# Reading a Nanobody's Interface on an Anti-Sigma Factor Antagonist

The target is an anti-sigma factor antagonist from Planctomycetota, perhaps a single domain of the full protein. Proteins of this family help switch on transcription by binding the anti-sigma factors that hold sigma factors back.

Target sequence: MGPGASTALVEAVGDIDMQRSADFQRGLMEVLDRRPRQIVVDLSGVAYMDSSGVASLVKLLARVRREKIGLRLAGLTSRVRSVFEITRLDSVFDIFGSAQEALQP

The binder is a nanobody, a single antibody domain, numbered here straight along its chain.

Starting nanobody: EVQLQESGGGLVQAGGSLRLSCAASGSISGYNSLGWYRQAPGKQREVVAVILQGLILFYVDSVKGRFTISRDNAKNTVYLQMNSLKPEDTAVYYCNVSPDLSGEDGEWGKGTLVTVSS

Predicted complex (target, then binder):
Amino acid sequence: MGPGASTALVEAVGDIDMQRSADFQRGLMEVLDRRPRQIVVDLSGVAYMDSSGVASLVKLLARVRREKIGLRLAGLTSRVRSVFEITRLDSVFDIFGSAQEALQP
Amino acid sequence: EVQLQESGGGLVQAGGSLRLSCAASGSISGYNSLGWYRQAPGKQREVVAVILQGLILFYVDSVKGRFTISRDNAKNTVYLQMNSLKPEDTAVYYCNVSPDLSGEDGEWGKGTLVTVSS
Repeated sequence: MGPGASTALVEAVGDIDMQRSADFQRGLMEVLDRRPRQIVVDLSGVAYMDSSGVASLVKLLARVRREKIGLRLAGLTSRVRSVFEITRLDSVFDIFGSAQEALQP
Repeated sequence: EVQLQESGGGLVQAGGSLRLSCAASGSISGYNSLGWYRQAPGKQREVVAVILQGLILFYVDSVKGRFTISRDNAKNTVYLQMNSLKPEDTAVYYCNVSPDLSGEDGEWGKGTLVTVSS
């Protein structure tokens, strides 16, 4: 491991529902296994997310907090943002309007 | 056992664009990691961009915002669109399908050379 990427950019594509949430979680964990200092998760390609998708993000949050990795979410679509607001997760995550904003220091 | 063939490499001026293609001899939808790695002269092979678990597009820091990975499952093909190319992007680019981001237990293409001149 050399001096390398300190921020991992991940773009999620497609809906994150019960059928896909385990794969979503597994892919995120593979990225974290590369030991970034921060991960940016771009959700602009996600039109829909159910409770299983939300649970995957909560598990991600728990791991990044435990390992002291930065986590930023970006590009929440209107339906996904509504889910975050109803569940009050919008106050728990660092959320940005776009991946470009989230990649700034 | 899938066979991979890269195309689209070549010589390009800095700031230019290239599109790499990787045609697979069979279905690639069953692999957990599909994507592109590169090896510059005197360097170790590194991940460039991969599709993980069919859901996640991961990019190495140096190419984020400039490169885009995609695939066409009907054609068993993975693409890498490379924009705003820099001399440091000069490398042999390899296609890989594998169980994980390491690429070590996967199938590799023969590689295609990309040279970016200043």

The site pairs an edge strand of the target, around Ala8 to Val13, with a neighbouring helix running from about Arg20 to Arg34. The strand is mostly greasy, while the helix mixes greasy residues with charged ones. The nanobody's second loop, CDR2, lies along both, and CDR3 reaches the helix near Glu30 and Arg34. Both the structures and the verdicts on binding are computed from predicted models; nothing here is measured.

## The middle of CDR2, and CDR3 beside it

Problem: In the starting nanobody, Ile56 sits among the target's Val10, Phe24, Gly27 and Leu28. Leu57 pairs backbone to backbone with Glu11 and also touches Val13. What happens with two mutations, isoleucine 56 to arginine and leucine 57 to asparagine?

Solution: The pair is predicted to diminish binding sharply, so the working design stays as it is. The model no longer places the nanobody reliably, so there are no new contacts to read. A likely reason is that a charged and a polar side chain suit this greasy patch poorly.

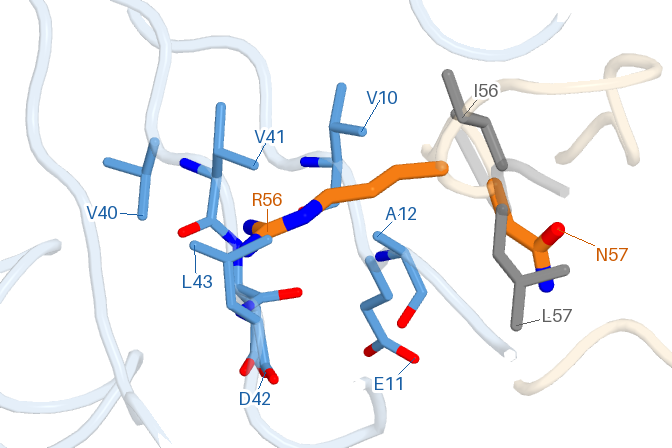
Isoleucine 56 to arginine and leucine 57 to asparagine near the target's Val10, Glu11 and Ala12, laid onto the earlier pose; old side chains are gray, new ones orange and target residues blue. Throughout, dashed lines are the polar contacts of just the one model drawn; the text follows the consensus of the predictions, so the two can differ.

Problem: Asp100 in CDR3 only grazes the target's Glu30. Does aspartate 100 to phenylalanine find more to hold?

Solution: Predicted binding is about unchanged, and the mutation is not kept. Phe100 makes no steady contact. Around it, Leu101 trades its backbone hydrogen bond to Glu30 and its contact with Arg34 for one with Arg26. The side chain probably matters little because it points at so little.

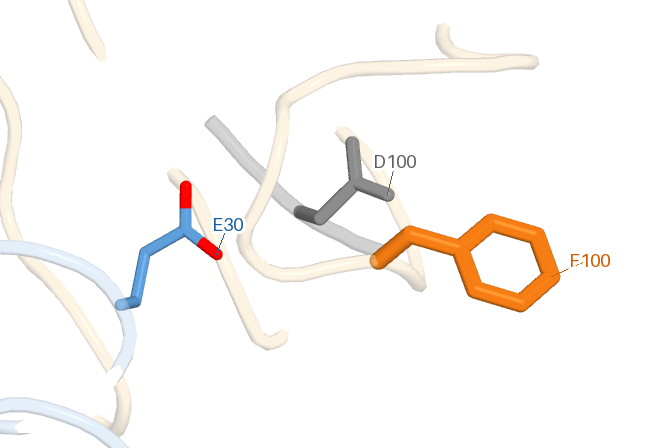
Aspartate 100 to phenylalanine, with the target's Glu30.

## Along CDR2

Problem: Gln53 touches the target's Asp23 and Arg26 and hydrogen-bonds to Glu30. What does glutamine 53 to lysine do?

Solution: This round is predicted to boost binding, and the lysine joins the working design. Lys53 keeps only Asp23, while nearby Leu52 now meets Gly27. Contacts are lost, yet a positive charge plausibly suits a spot with two acidic residues close by.

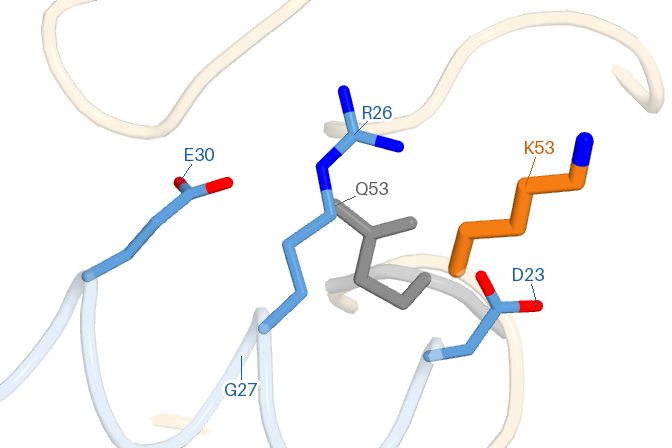
Glutamine 53 to lysine, with the target's Asp23, Arg26, Gly27 and Glu30.

Problem: Gly54 just brushes the target's Arg20, and Leu57 still pairs with Glu11 and rests on Val13. Can the loop take glycine 54 to threonine together with leucine 57 to isoleucine?

Solution: Binding is predicted to fall steeply, and the working design is unchanged. No dependable placement comes out of the model, so the contacts cannot say which mutation is at fault. Both new side chains branch close to the backbone, which may stiffen the loop.

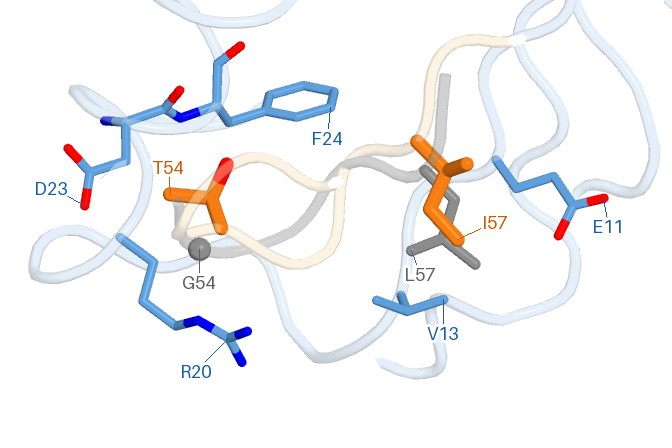
Glycine 54 to threonine and leucine 57 to isoleucine near the target's Glu11, Val13 and Arg20, laid onto the earlier pose.

Problem: Ile56 still fills the pocket of Val10, Phe24, Gly27 and Leu28, and Phe58 lies on the target's Ala8, Val31 and Arg34. What if both become leucine, isoleucine 56 to leucine and phenylalanine 58 to leucine?

Solution: Together they are predicted to boost binding, and both enter the working design. Leu56 keeps its partners and adds Ala12; Leu58 gives up Arg34 and gains Met1. Leucine's flexible, greasy side chain may fit these surfaces better, though the round cannot divide the credit.

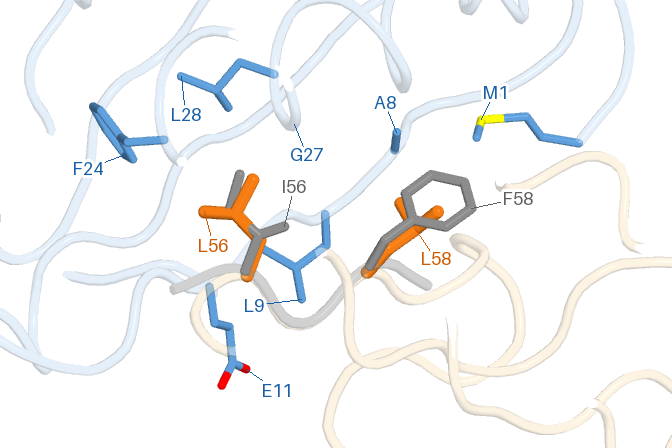
Isoleucine 56 to leucine and phenylalanine 58 to leucine, with the target's Met1, Ala8, Phe24 and Leu28.

Problem: Leu55 pairs through its backbone with the target's Val13 and leans on Arg20 and Phe24. Leu57 pairs with Glu11 and touches Val13. Consider leucine 55 to glycine with leucine 57 to phenylalanine: is a side chain worth more at 55 or at 57?

Solution: The pair is predicted to boost binding, and both mutations are adopted. Gly55 and Phe57 keep the backbone pairings, and Phe57 still touches Val13. But Gly55 loses its side-chain contacts, and Leu52 and Lys53 lose some of theirs. The contacts therefore do not explain the gain, nor which mutation brings it.

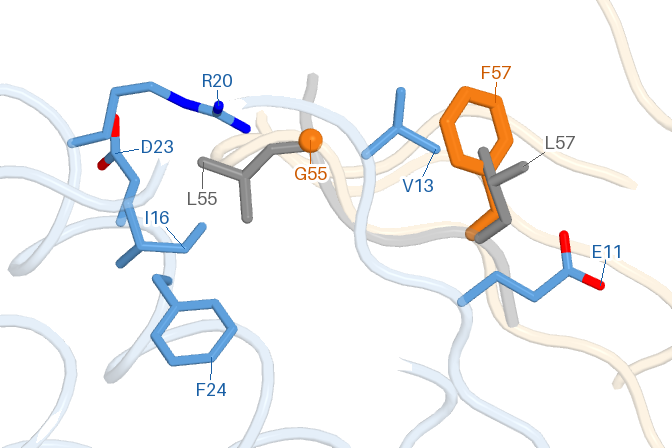
Leucine 55 to glycine and leucine 57 to phenylalanine, with the target's Glu11, Val13, Arg20 and Phe24.

## The end of CDR2, and CDR3 again

Problem: Leu58 covers the target's Met1, Ala8 and Val31. Tyr59 pairs with the backbone of Leu9 and packs against Leu9 and Glu11. Would leucine 58 to isoleucine and tyrosine 59 to arginine profit from the acid at Glu11?

Solution: Arg59 does form a salt bridge with Glu11 and keeps the backbone pairing, yet binding is predicted to diminish sharply. The working design stands. Ile58 swaps Ala8 for Val10. Losing the tyrosine's aromatic packing may cost more than the salt bridge returns.

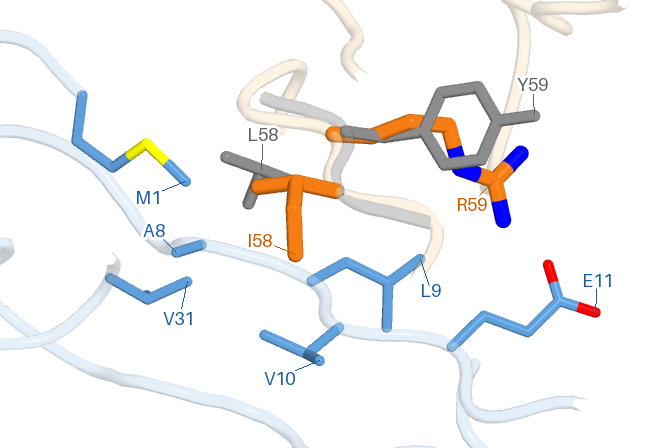
Leucine 58 to isoleucine and tyrosine 59 to arginine, with the target's Met1, Ala8, Leu9 and Glu11.

Problem: Pro99 in CDR3 offers a backbone hydrogen bond to the target's Arg26. What follows from proline 99 to tyrosine?

Solution: Hardly anything: predicted binding stays level, and the proline remains. The hydrogen bond goes, and Tyr99 merely skims Glu30. That bond was probably worth little.

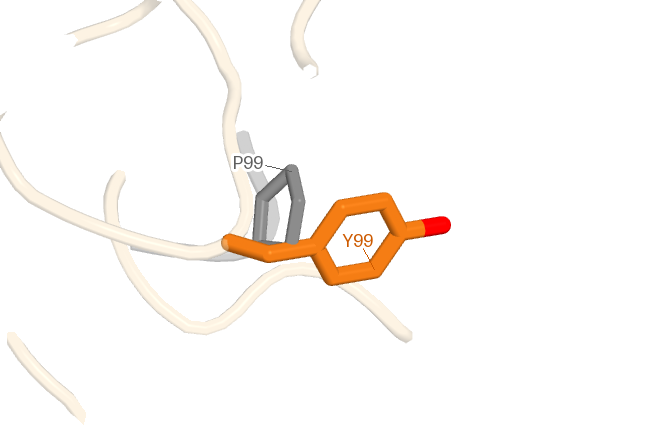
Proline 99 to tyrosine, where no target residue is close enough to be drawn.

Problem: Gly54 now makes a backbone hydrogen bond to the target's Arg20. Leu101 makes one to Glu30 and packs on Glu30, Val31 and Arg34. Are glycine 54 to tryptophan and leucine 101 to lysine an improvement?

Solution: The two are predicted to diminish binding by a wide margin, and neither is kept. Yet new contacts abound: Trp54 lies on Arg20 and Asp23, and Lys101 forms a salt bridge with Asp33. One possible cost is that Lys101 puts a positive charge near Arg34.

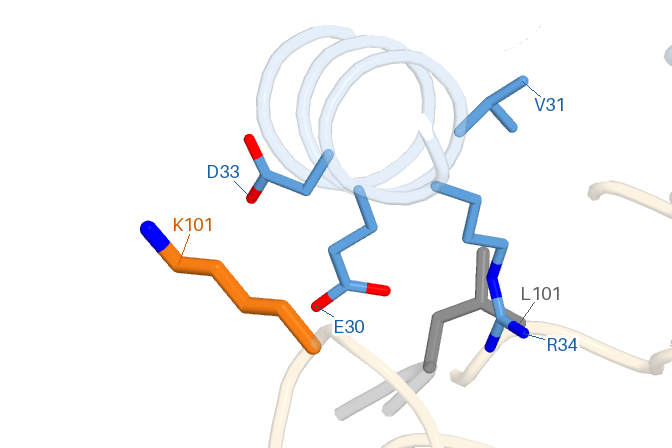
Leucine 101 to lysine, with the target's Glu30, Val31, Asp33 and Arg34.

Problem: Gly55 meets the target only through its backbone pairing with Val13, while Leu101 holds Glu30, Val31 and Arg34 as before. How do glycine 55 to arginine and leucine 101 to valine fare?

Solution: Predicted binding barely moves, and the working design is retained. Arg55 keeps the pairing and adds contact with Arg20, including a backbone hydrogen bond. Val101 loses only Val31. Valine is smaller but still greasy, which may be why the change is tolerated.

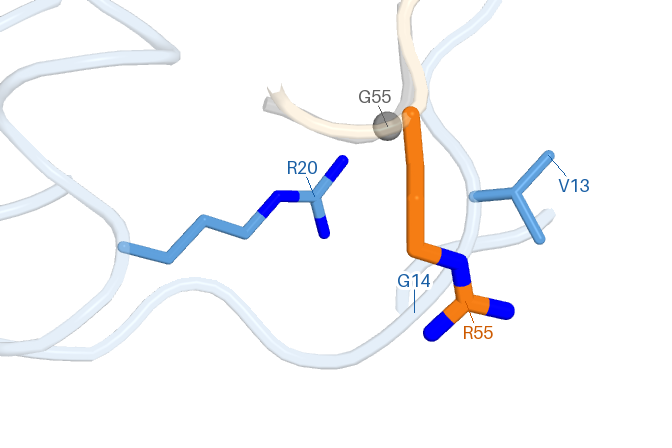
Glycine 55 to arginine, with the target's Val13, Gly14 and Arg20.

## Position 54 and its neighbours

Problem: Gly54 gives its backbone hydrogen bond to the target's Arg20, and Leu58 covers Met1, Ala8 and Val31. What do glycine 54 to glutamate and leucine 58 to phenylalanine change?

Solution: A large loss of binding is predicted, so both are dropped. Glu54 keeps the hydrogen bond, and Phe58 loses only Met1. So small a change in contacts does not account for so large a fall.

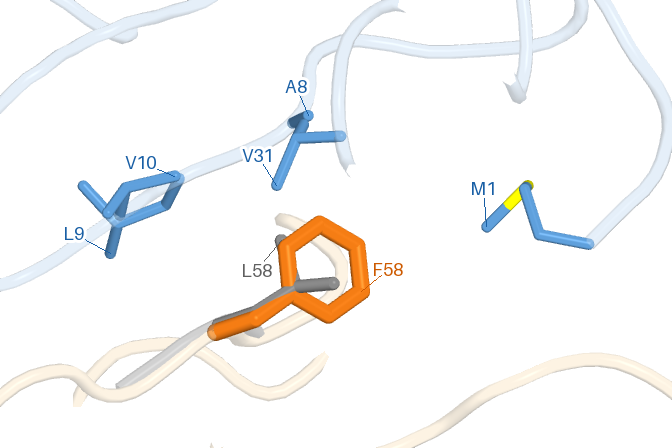
Leucine 58 to phenylalanine, with the target's Met1, Ala8, Leu9, Val10 and Val31.

Problem: Leu56 sits among the target's Val10, Ala12, Phe24, Gly27 and Leu28, beside Gly54 and its bond to Arg20. Can the loop accept glycine 54 to serine and leucine 56 to isoleucine?

Solution: Not according to the prediction, which has binding far weaker; the working design holds. Ser54 keeps the bond and touches Asp23, but Lys53 loses Asp23 and Ile56 loses Ala12. Isoleucine's different shape may fill the pocket less well, though the serine may share the blame.

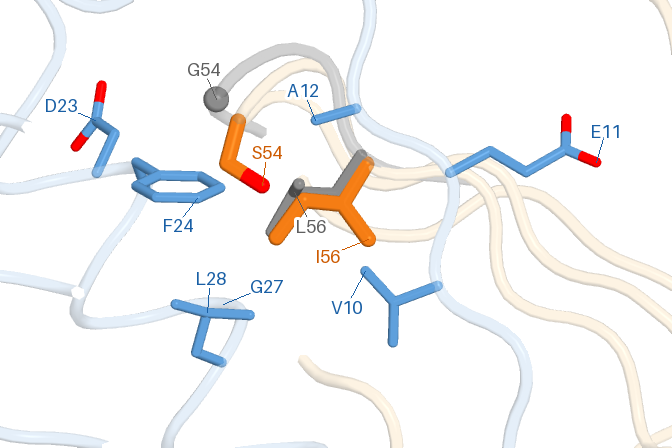
Glycine 54 to serine and leucine 56 to isoleucine, with the target's Val10, Ala12, Asp23, Phe24 and Leu28.

## Both loops together

Problem: Tyr59 pairs with the target's Leu9 and packs on Leu9 and Glu11, while Ser102 in CDR3 scarcely reaches Arg34. What of tyrosine 59 to arginine with serine 102 to isoleucine?

Solution: Binding is predicted to drop severely, and the model gives no trustworthy placement. The working design is kept. Losing the aromatic ring at 59 is a plausible cause, but the isoleucine cannot be cleared.

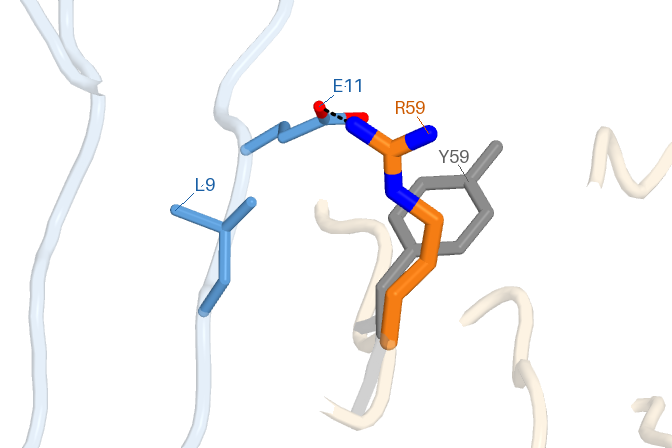
Tyrosine 59 to arginine, with the target's Leu9 and Glu11.

Problem: Leu52 rests on the target's Gly27, and Leu101 on Glu30, Val31 and Arg34, with its backbone bond to Glu30. Do leucine 52 to asparagine and leucine 101 to arginine add useful polar contacts?

Solution: They add them, but binding is still predicted to diminish sharply, and neither is kept. The Asn52 side chain hydrogen-bonds to the backbone of Gly27, and Arg101 forms a salt bridge with Asp33. Meanwhile Leu101's backbone bond, Gly55's pairing with Val13 and Lys53's contact with Asp23 all vanish. The new polar contacts probably do not repay those losses.

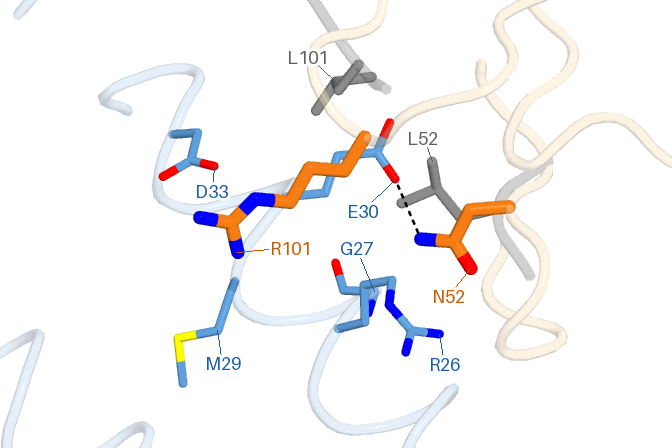
Leucine 52 to asparagine and leucine 101 to arginine, with the target's Gly27, Glu30 and Asp33; the old binder is laid onto the new pose.

Problem: Leu58 lies against Met1, Ala8 and Val31 of the target, next to Tyr59 on Leu9 and Glu11. What becomes of leucine 58 to glutamate and tyrosine 59 to glycine?

Solution: Predicted binding collapses, no reliable pose emerges, and the working design remains. A negative charge among greasy residues, next to a lost aromatic ring, is the likely trouble.

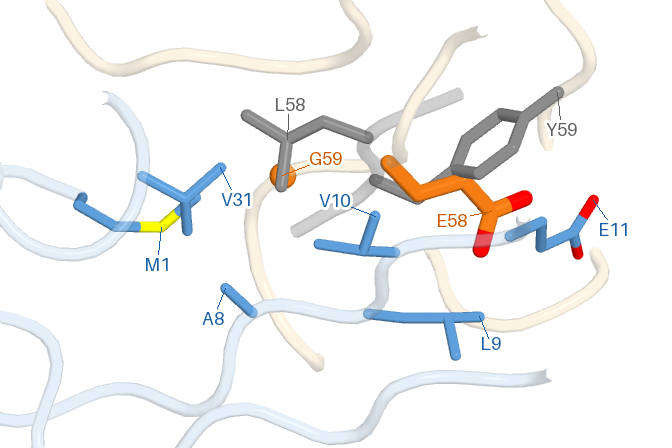
Leucine 58 to glutamate and tyrosine 59 to glycine near the target's Met1, Ala8, Leu9 and Glu11, laid onto the earlier pose.

Problem: Lys53 touches the target's Asp23, and Leu58 covers Met1, Ala8 and Val31. Does it matter if lysine 53 goes to glutamine and leucine 58 to phenylalanine?

Solution: It matters greatly: the pair is predicted to diminish binding by a large margin and is rejected. Gln53 still touches Asp23, but without the charge. Phe58 loses Met1, and Asp61 loses its backbone pairing with Thr7. The missing positive charge may contribute.

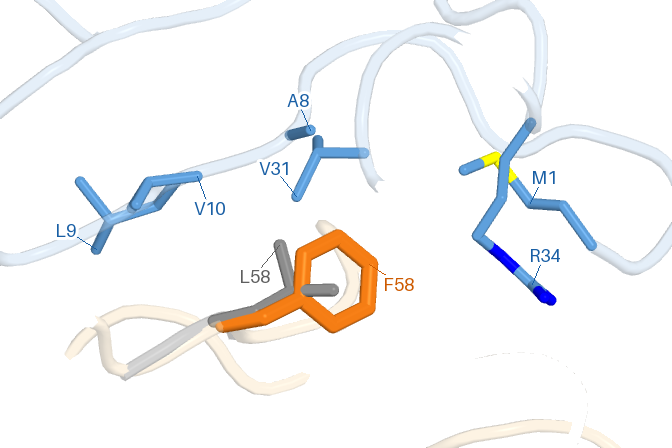
Leucine 58 to phenylalanine, with the target's Met1, Ala8, Val31 and Arg34.

Problem: Asp100 lightly touches the target's Arg26 and Glu30. Is aspartate 100 to tyrosine any different?

Solution: Predicted binding is about the same, and the aspartate stays. Tyr100 only grazes Glu30, so the side chain again seems to have little to work with.

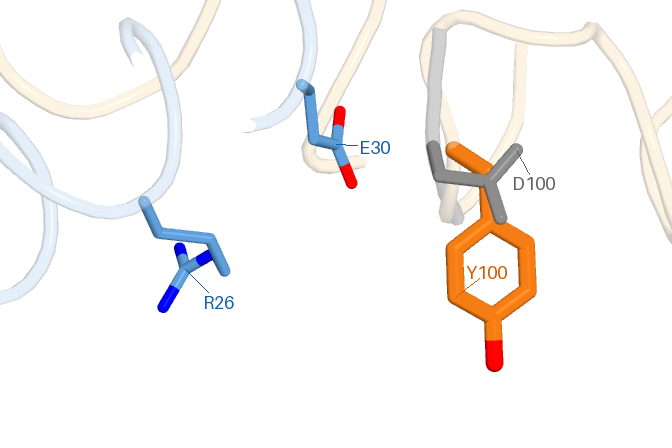
Aspartate 100 to tyrosine, with the target's Arg26 and Glu30.

The best design overall is therefore the working design with Lys53, Gly55, Leu56, Phe57 and Leu58. It is predicted to bind far more strongly than the starting nanobody.

Final design: EVQLQESGGGLVQAGGSLRLSCAASGSISGYNSLGWYRQAPGKQREVVAVILKGGLFLYVDSVKGRFTISRDNAKNTVYLQMNSLKPEDTAVYYCNVSPDLSGEDGEWGKGTLVTVSS

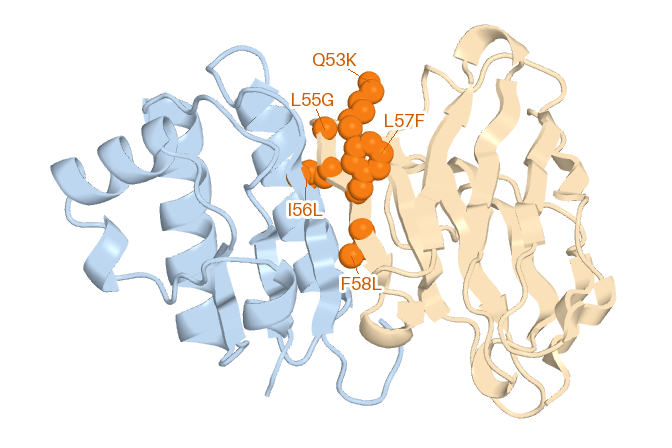
The whole final complex, target pale blue and binder pale orange, with the side chains that differ from the start as orange spheres.

## What this target wants from a binder

The predictions favor a CDR2 that pairs with the target's strand through its backbone and fills the groove beside the helix with greasy side chains. Leucine is favored at 56, against Val10, Ala12, Phe24 and Leu28, and at 58, against Met1, Ala8 and Val31. Every other residue tried on that working design at either position falls in a losing pair. Tyrosine is favored at 59: arginine and glycine both lose there, though always in company.

At 53, lysine near Asp23 is the clearest lesson, since it gains when changed alone. Position 55 seems to need mainly its backbone, as glycine and arginine both serve. Phenylalanine at 57 arrives in a winning pair, so its own share is unknown. Glycine at 54 is the cautious choice, because every replacement loses, but never alone.

In CDR3, position 101 favors a greasy side chain, leucine or valine; lysine and arginine lose in pairs despite reaching Asp33. Positions 99 and 100 tolerate change and offer little to gain.

What to avoid, then, is charge in the greasy groove, and trust in a new salt bridge or a longer list of contacts as proof of a better design.